User: An arginine on one of the target's helices lies within reach of both acidic and basic side chains of a nanobody. The target is a DUF1330 domain-containing protein from Hyphomicrobiales.

Target sequence: MPAYVVIEVEVTEPAAYEEYRSQVPATIQKHGGKPLARGFTERLEGDTPFDRMSVIEFPDAETARTWFGSDEVRILNAMRQKSARSSAKLIVPS

Starting nanobody: QVQLQESGGGLVQAGGSLRLSCTYSGQTLSIDAIGWFRQAPGKERETVATIYWIGDYTQYADAVKGRFTISRDNAKDTVYLEMNSLKPEDTAVYYCASRDESKWSLDFTNWGQGTQVTVSS

This is the structural model for those sequences.
Amino acid sequence: MPAYVVIEVEVTEPAAYEEYRSQVPATIQKHGGKPLARGFTERLEGDTPFDRMSVIEFPDAETARTWFGSDEVRILNAMRQKSARSSAKLIVPS
Amino acid sequence: QVQLQESGGGLVQAGGSLRLSCTYSGQTLSIDAIGWFRQAPGKERETVATIYWIGDYTQYADAVKGRFTISRDNAKDTVYLEMNSLKPEDTAVYYCASRDESKWSLDFTNWGQGTQVTVSS
Repeated sequence: MPAYVVIEVEVTEPAAYEEYRSQVPATIQKHGGKPLARGFTERLEGDTPFDRMSVIEFPDAETARTWFGSDEVRILNAMRQKSARSSAKLIVPS
Repeated sequence: QVQLQESGGGLVQAGGSLRLSCTYSGQTLSIDAIGWFRQAPGKERETVATIYWIGDYTQYADAVKGRFTISRDNAKDTVYLEMNSLKPEDTAVYYCASRDESKWSLDFTNWGQGTQVTVSS
């Protein structure tokens, strides 16, 4: 069953964020991920600070966890956390 | 679709200055960066400068640092490239191009027609 990773950001350090963003697509492709959607967001309700969102599809939850927890992506996740307020969530298949 | 129009190119003596303009229109809400690129005869196209919508963060190629400035006027839907201390090796066709936040690729996919800059010695 496909699994989905949802990443939301509010960029706080633009230079560092661009460095992070430039390296992420290759890791998604390498782990068999499929980018579904990304963009600036419009807040329909709630008070979270995030104004950008990405949705990434993986073949299954284990593949998504392997991608997110891989050595190369752990480095990139640290760059994202230093350059943005951010969350990353996995939609777990039932 | 995004449309881009360059202007401001021309002939200038070495040491001179020019300001290029890139006006963008159409489906512009998803633009997250505009870059200036150049291509000299017989050479590959190269990045010159980029401005990112977030924080108006800028990046420059080493060959132009300290001489060129990229800037944005949101009220006029225009990005500028201020070129100072021009050298004959700056001679090229200059293009502007936009990047779309809704795309995953880092590629600039919407291009203007280009404007010629010629720097005489």

How do they meet?

Model: That residue, target Arg21, forms a basic cluster with Arg38 and Arg52, near a nonpolar patch around Ile28, Pro35 and Ile56. The nanobody approaches mainly through its CDR2 and CDR3 loops. All structures and binding outcomes here are computed, not measured. Numbering is sequential along each chain, without an antibody scheme, and each candidate is compared with the parent, the best design so far.

User: Binder Tyr52 touches target Glu18, and binder Trp104 covers the nonpolar patch. Does the Y52K, W104D candidate bind more tightly than the parent?

Model: No, far less tightly, by prediction. No reliable binding pose emerges. Putting a charge on a nonpolar surface is probably costly, though either mutation could be responsible.

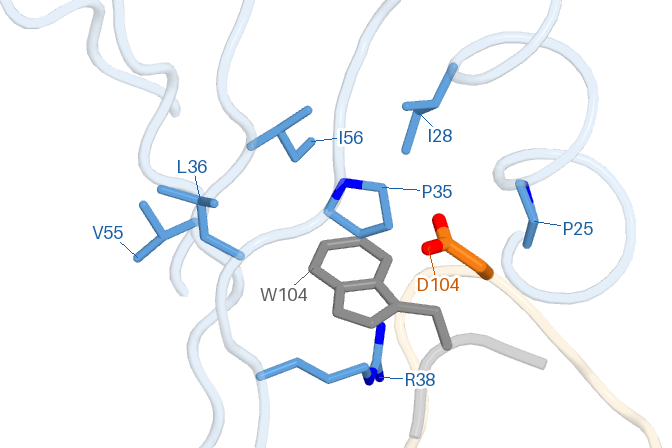
W104D is overlaid on the parent's pose near target Ile28, Pro35 and Ile56, with the old side chain gray, the new one orange and target residues blue. Dashes in these pictures mark polar contacts in a single prediction; the text goes by what most predictions agree on, which may be fewer bonds.

User: Binder Arg99 pairs with target Glu18, and binder Glu101 forms salt bridges with all three cluster arginines. How would R99I with E101D change engagement?

Model: It weakens predicted engagement greatly, leaving the pose uncertain. Isoleucine cannot replace the Arg99 salt bridge, but that loss isn't separated from the effect of shortening the acid.

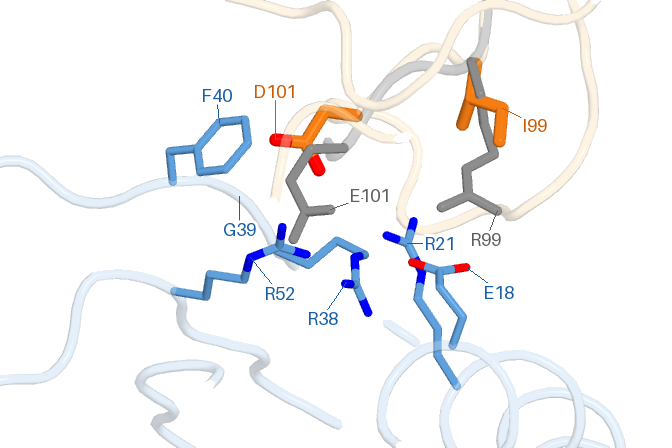
E101D and R99I are overlaid on the parent's pose beside target Glu18, Arg21, Arg38 and Arg52.

User: Binder Ile54 rests against target Val11, Pro14 and Arg52. Does I54W, with E101Y at the cluster, undermine what the parent does well?

Model: Yes, it is predicted to undermine it badly, with no dependable pose. Tyrosine removes the charge facing the arginines, and both larger side chains may crowd the interface.

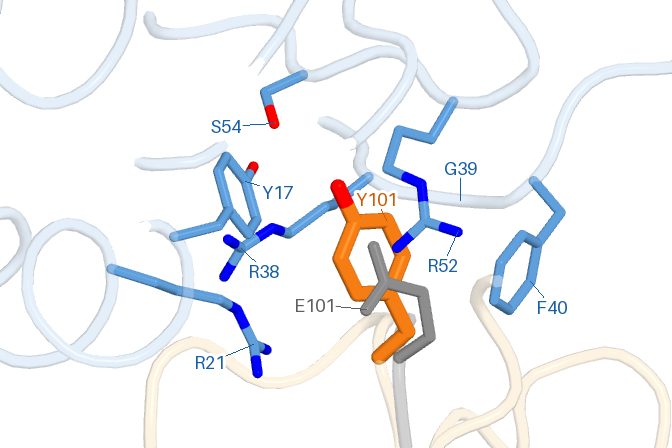
E101Y is shown among target Arg21, Arg38, Phe40 and Arg52.

User: Binder Ser102 only grazes target Arg38 and Gly39. What would you anticipate from S102T together with I54L, next to target Val11?

Model: A decline in predicted binding. Both mutations are conservative, and with the pose unresolved, contacts don't explain it.

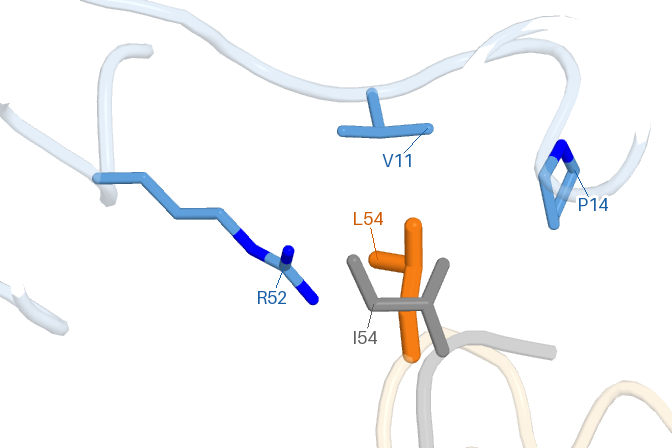
I54L is shown with target Val11, Pro14 and Arg52.

User: Binder Tyr57 lies against target Pro14 and Ala15. Y57K, with E101Q at the cluster: keep or toss?

Model: Toss; modelled binding worsens sharply, and the nanobody cannot be placed reliably. Glutamine has roughly glutamate's shape without its charge, suggesting that the charge matters, although losing the Tyr57 ring may also hurt.

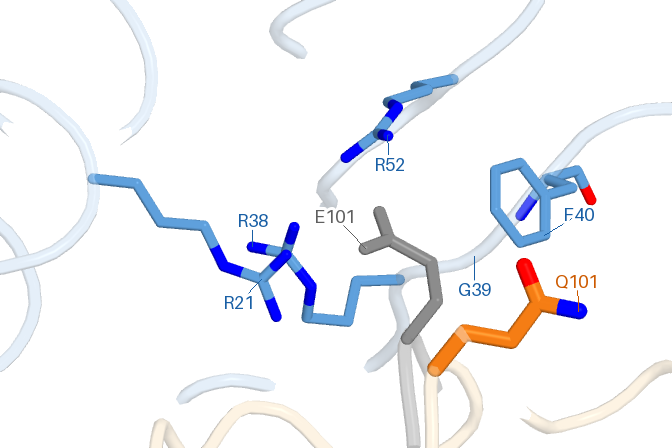
E101Q is overlaid on the parent's pose among target Arg21, Arg38 and Arg52.

User: Binder Leu106 contacts target Arg21 and Ser22. How does L106H fare alongside R99H, opposite target Glu18?

Model: It fares far worse in the prediction, with no trustworthy pose. Histidine is mostly neutral, so it probably substitutes poorly in the Arg99 salt bridge; the share due to L106H is unknown.

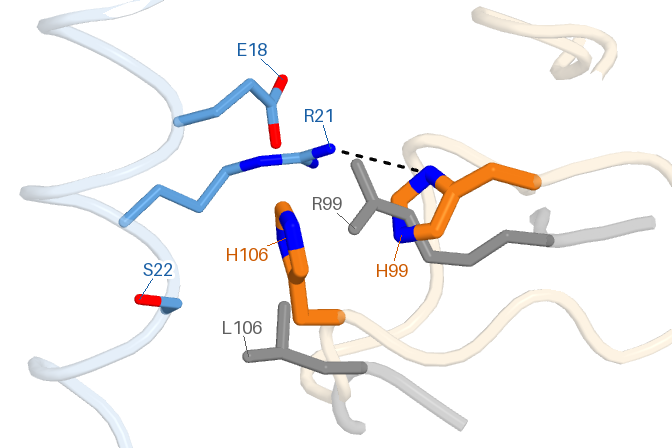
L106H and R99H appear beside target Glu18, Arg21 and Ser22.

User: Binder Asp100 just brushes target Arg21. Does D100L, with Y57F beside target Pro14, give tighter binding than the parent's?

Model: No, binding is expected to be looser. No clear pose is available to show whether the missing acid or the missing hydroxyl matters more.

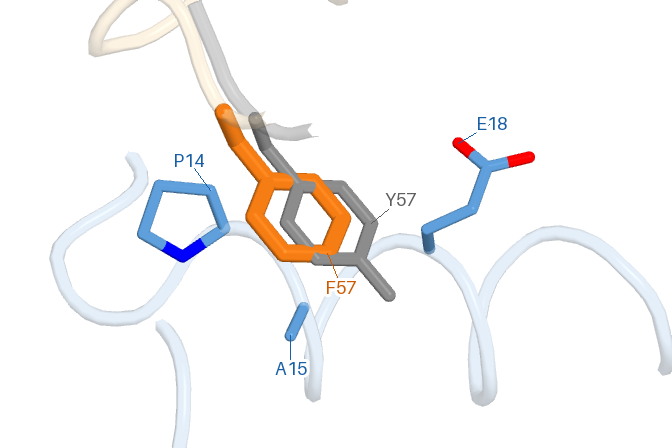
Y57F appears with target Pro14, Ala15 and Glu18.

User: How would Y52F, against target Glu18, and E101D, in the arginine cluster, change engagement?

Model: The pair strengthens predicted engagement, and this candidate becomes the parent. Binder Phe52 still touches target Glu18. Binder Asp101 keeps all three salt bridges, though it loses some packing and a backbone hydrogen bond to target Arg38. Among other shifts, binder Trp53 and Ile54 gain contact with target Phe40.

The shorter acid may let CDR2 settle differently, but neither mutation can take sole credit. Since E101D is acceptable here, R99I looks the likelier cause of their earlier joint decline.

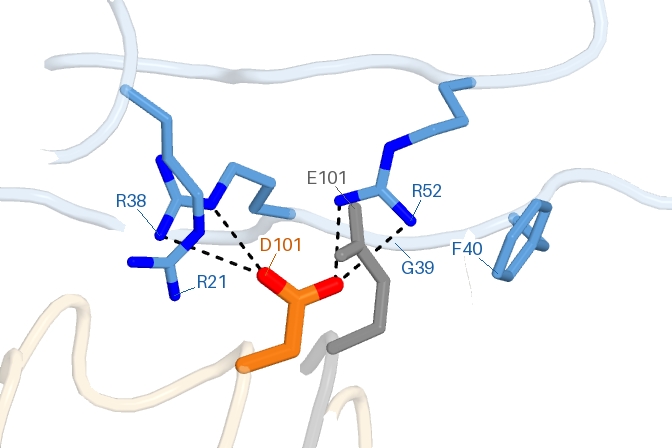
E101D is shown with target Arg21, Arg38, Phe40 and Arg52.

User: Binder Ile54 now touches target Val11, Tyr17, Phe40 and Arg52, while binder Trp104 spans the patch plus target Pro25, Arg38 and Ser54. Does I54V with W104F undermine that?

Model: No, it builds on it in the prediction, and both mutations carry forward. Binder Val54 lets go of target Tyr17. Binder Phe104 retains target Ile28, Pro35, Arg38 and Ile56, while binder Leu106 picks up target Pro25. Both replacements stay nonpolar, but their reduced contacts don't readily explain the gain.

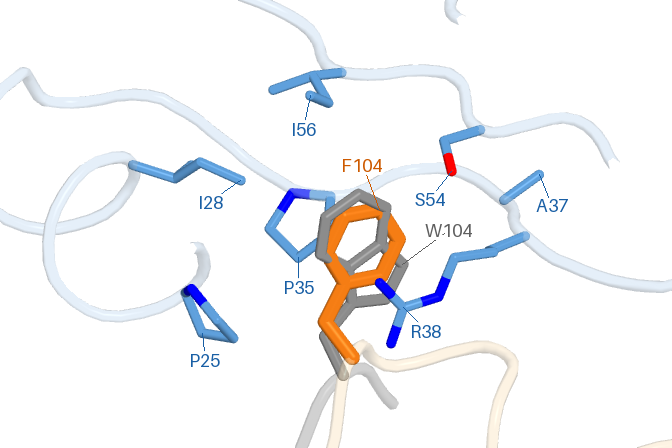
W104F is shown against target Ile28, Pro35, Arg38 and Ile56.

User: Binder Asp100 skims target Arg21, and binder Asp101 bridges the cluster. What would you anticipate from D100A with D101T?

Model: A steep decline in computed binding, without a settled pose. Removing two neighbouring acids probably leaves the target's positive charges poorly compensated.

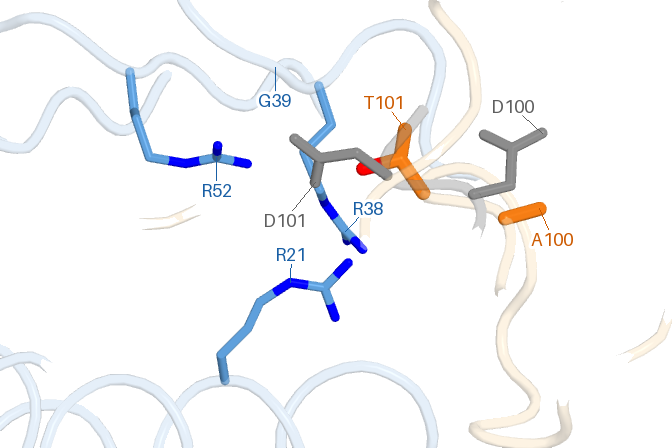
D101T and D100A appear near target Arg21, Arg38 and Arg52.

User: R99I and D101S change the binder's partners for target Glu18 and the cluster. Keep or toss?

Model: Toss; predicted binding worsens greatly. The pose is uncertain, but neither new side chain can form a salt bridge, which plausibly accounts for the loss.

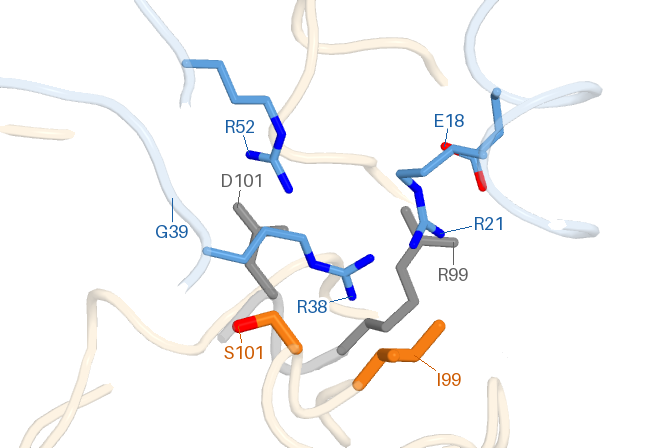
D101S and R99I appear with target Glu18, Arg21, Arg38 and Arg52.

User: Binder Asp32, in CDR1, also pairs with target Arg21. How does D32Y fare with D101W at the cluster?

Model: It fares much worse, as modelled, and finds no convincing pose. Two bulky rings replace two acids, probably sacrificing both charge pairing and fit.

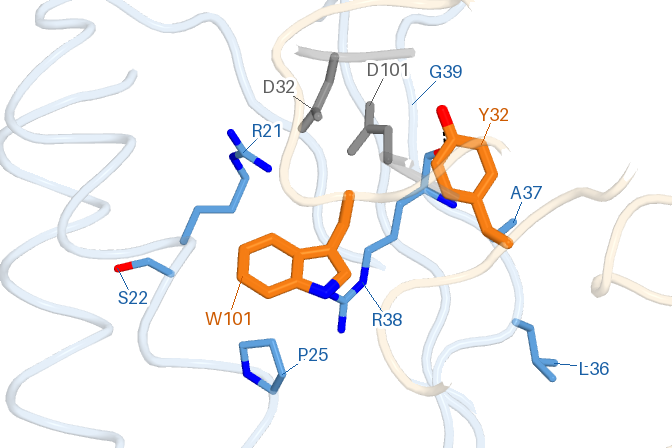
D101W and D32Y are shown with target Arg21, Pro25 and Arg38.

User: Binder Phe104 sits on the patch, and binder Leu106 touches target Ser22 and Pro25. Does the F104I, L106M candidate bind more tightly?

Model: No, it is predicted to bind less tightly. Binder Ile104 touches target Pro25, Gln29 and Pro35, giving up Ile28, Arg38 and Ile56. Binder Met106 adds contact with target Arg21. Binder Asp101 gains a backbone hydrogen bond to that arginine but loses its salt bridge to target Arg38. A branched side chain may cover the patch less well than a flat ring, though L106M could contribute.

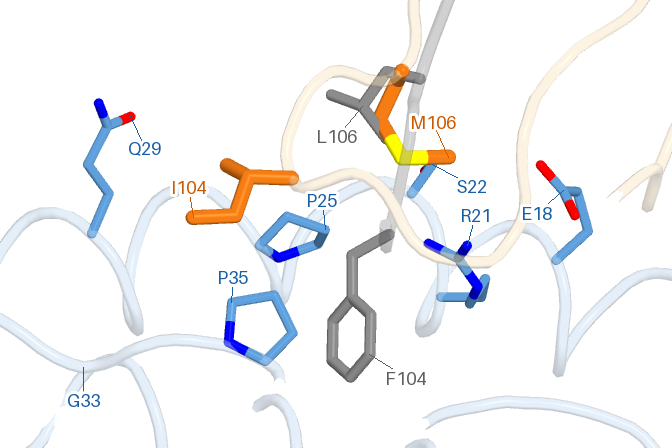
F104I and L106M are shown with target Arg21, Pro25, Gln29 and Pro35.

User: Binder Ser102 lightly touches target Leu36, Ala37 and Arg38, and binder Ser105 hardly reaches target Arg21. How would S102T with S105L change engagement?

Model: It weakens modelled engagement. Both positions stay marginal, so contacts offer no explanation. Both candidates carrying S102T decline, perhaps through loop shape, but neither isolates it.

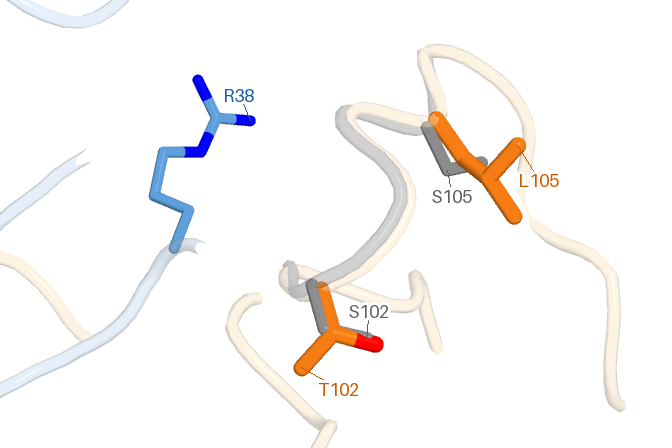
S102T and S105L are drawn with target Arg38.

User: Binder Tyr57 still rests on target Pro14 and Ala15, and binder Phe104 on the patch. Does Y57D with F104H undermine the parent?

Model: Yes, severely, according to the prediction, and no firm pose remains. Both mutations put more polar groups against nonpolar surfaces, where they would probably shed water without finding good partners.

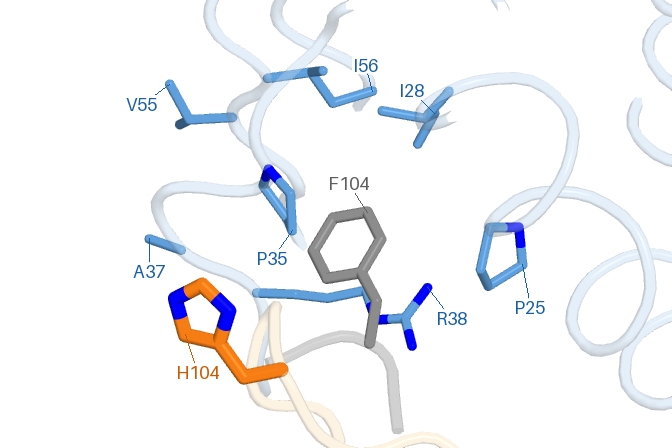
F104H is overlaid on the parent's pose near target Ile28, Pro35 and Ile56.

User: Binder Leu29 has no consistent target contact, while binder Leu106 lies by target Ser22 and Pro25. What would you anticipate from L29S with L106D?

Model: An improvement in predicted binding, making this the parent. Binder Ser29 still has no steady contact. Binder Asp106 keeps target Ser22 and forms a salt bridge with target Arg21, despite the like charge of target Glu18 nearby. Binder Asp101 regains its backbone hydrogen bond to target Arg38, and binder Phe104 trades target Ile56 for Pro25. The new salt bridge is the likeliest benefit, though an indirect effect of L29S remains possible.

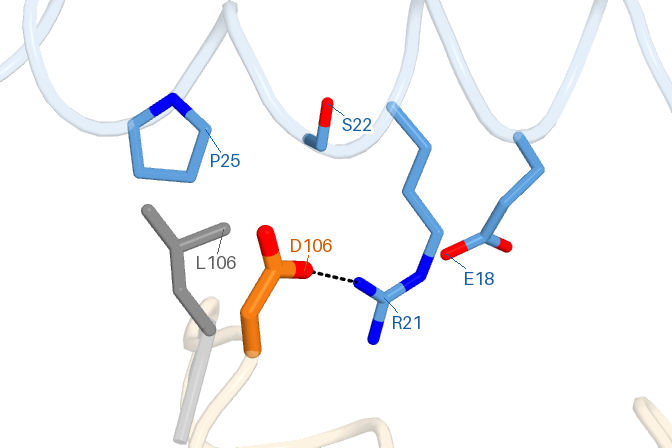
L106D is shown beside target Glu18, Arg21, Ser22 and Pro25.

User: Binder Gly55 grazes target Pro14, and binder Phe104 now contacts target Pro25, Ile28, Pro35, Ala37 and Arg38. G55N with F104W: keep or toss?

Model: Keep; computed binding improves. Binder Asn55 makes a hydrogen bond to the backbone of target Val11. Binder Trp104 gives up target Ala37 but reaches Ser54 and Ile56, while binder Val54 loses target Arg52. The hydrogen bond and the broader ring may both help. Swaps in both directions at binder position 104 accompany gains, each with another mutation, so neither ring is established as superior.

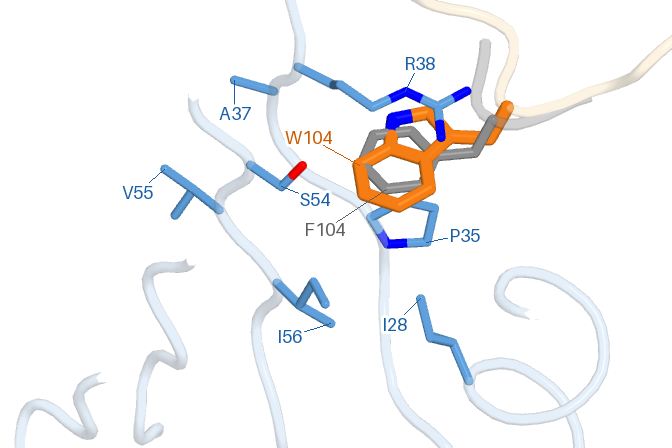
F104W is shown against target Ile28, Pro35, Ser54 and Ile56.

User: Which design is best overall?

Model: This last candidate, which is predicted to bind far better than the start. It carries L29S, Y52F, I54V, G55N, E101D and L106D, with binder position 104 back at tryptophan.

Final sequence: QVQLQESGGGLVQAGGSLRLSCTYSGQTSSIDAIGWFRQAPGKERETVATIFWVNDYTQYADAVKGRFTISRDNAKDTVYLEMNSLKPEDTAVYYCASRDDSKWSDDFTNWGQGTQVTVSS

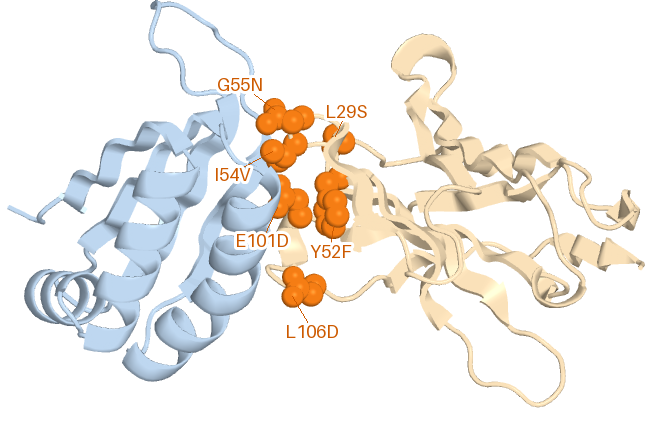
The final complex shows the target in pale blue and the binder in pale orange, with side chains that differ from the start as orange spheres.

User: What does this target want from a binder?

Model: The predictions favor acids facing its arginines. Binder Asp101 bridges target Arg21, Arg38 and Arg52, while binder Asp32 and Asp106 give target Arg21 further partners. They also favor keeping binder Arg99 opposite target Glu18, and tryptophan or phenylalanine at binder position 104 over the nonpolar patch.

In CDR2 they favor mostly nonpolar packing: binder Phe52 on target Glu18, binder Trp53 and Val54 around target Phe40, and binder Tyr57 on target Pro14 and Ala15. Binder Asn55 adds a hydrogen bond to the target's backbone.

They disfavor neutral residues at binder position 101, replacing binder Arg99, charges at binder position 57, and polar or branched replacements at binder position 104. Because the mutations come in pairs, these preferences are inferences, firmest for the acid at 101 and the large hydrophobic ring at 104.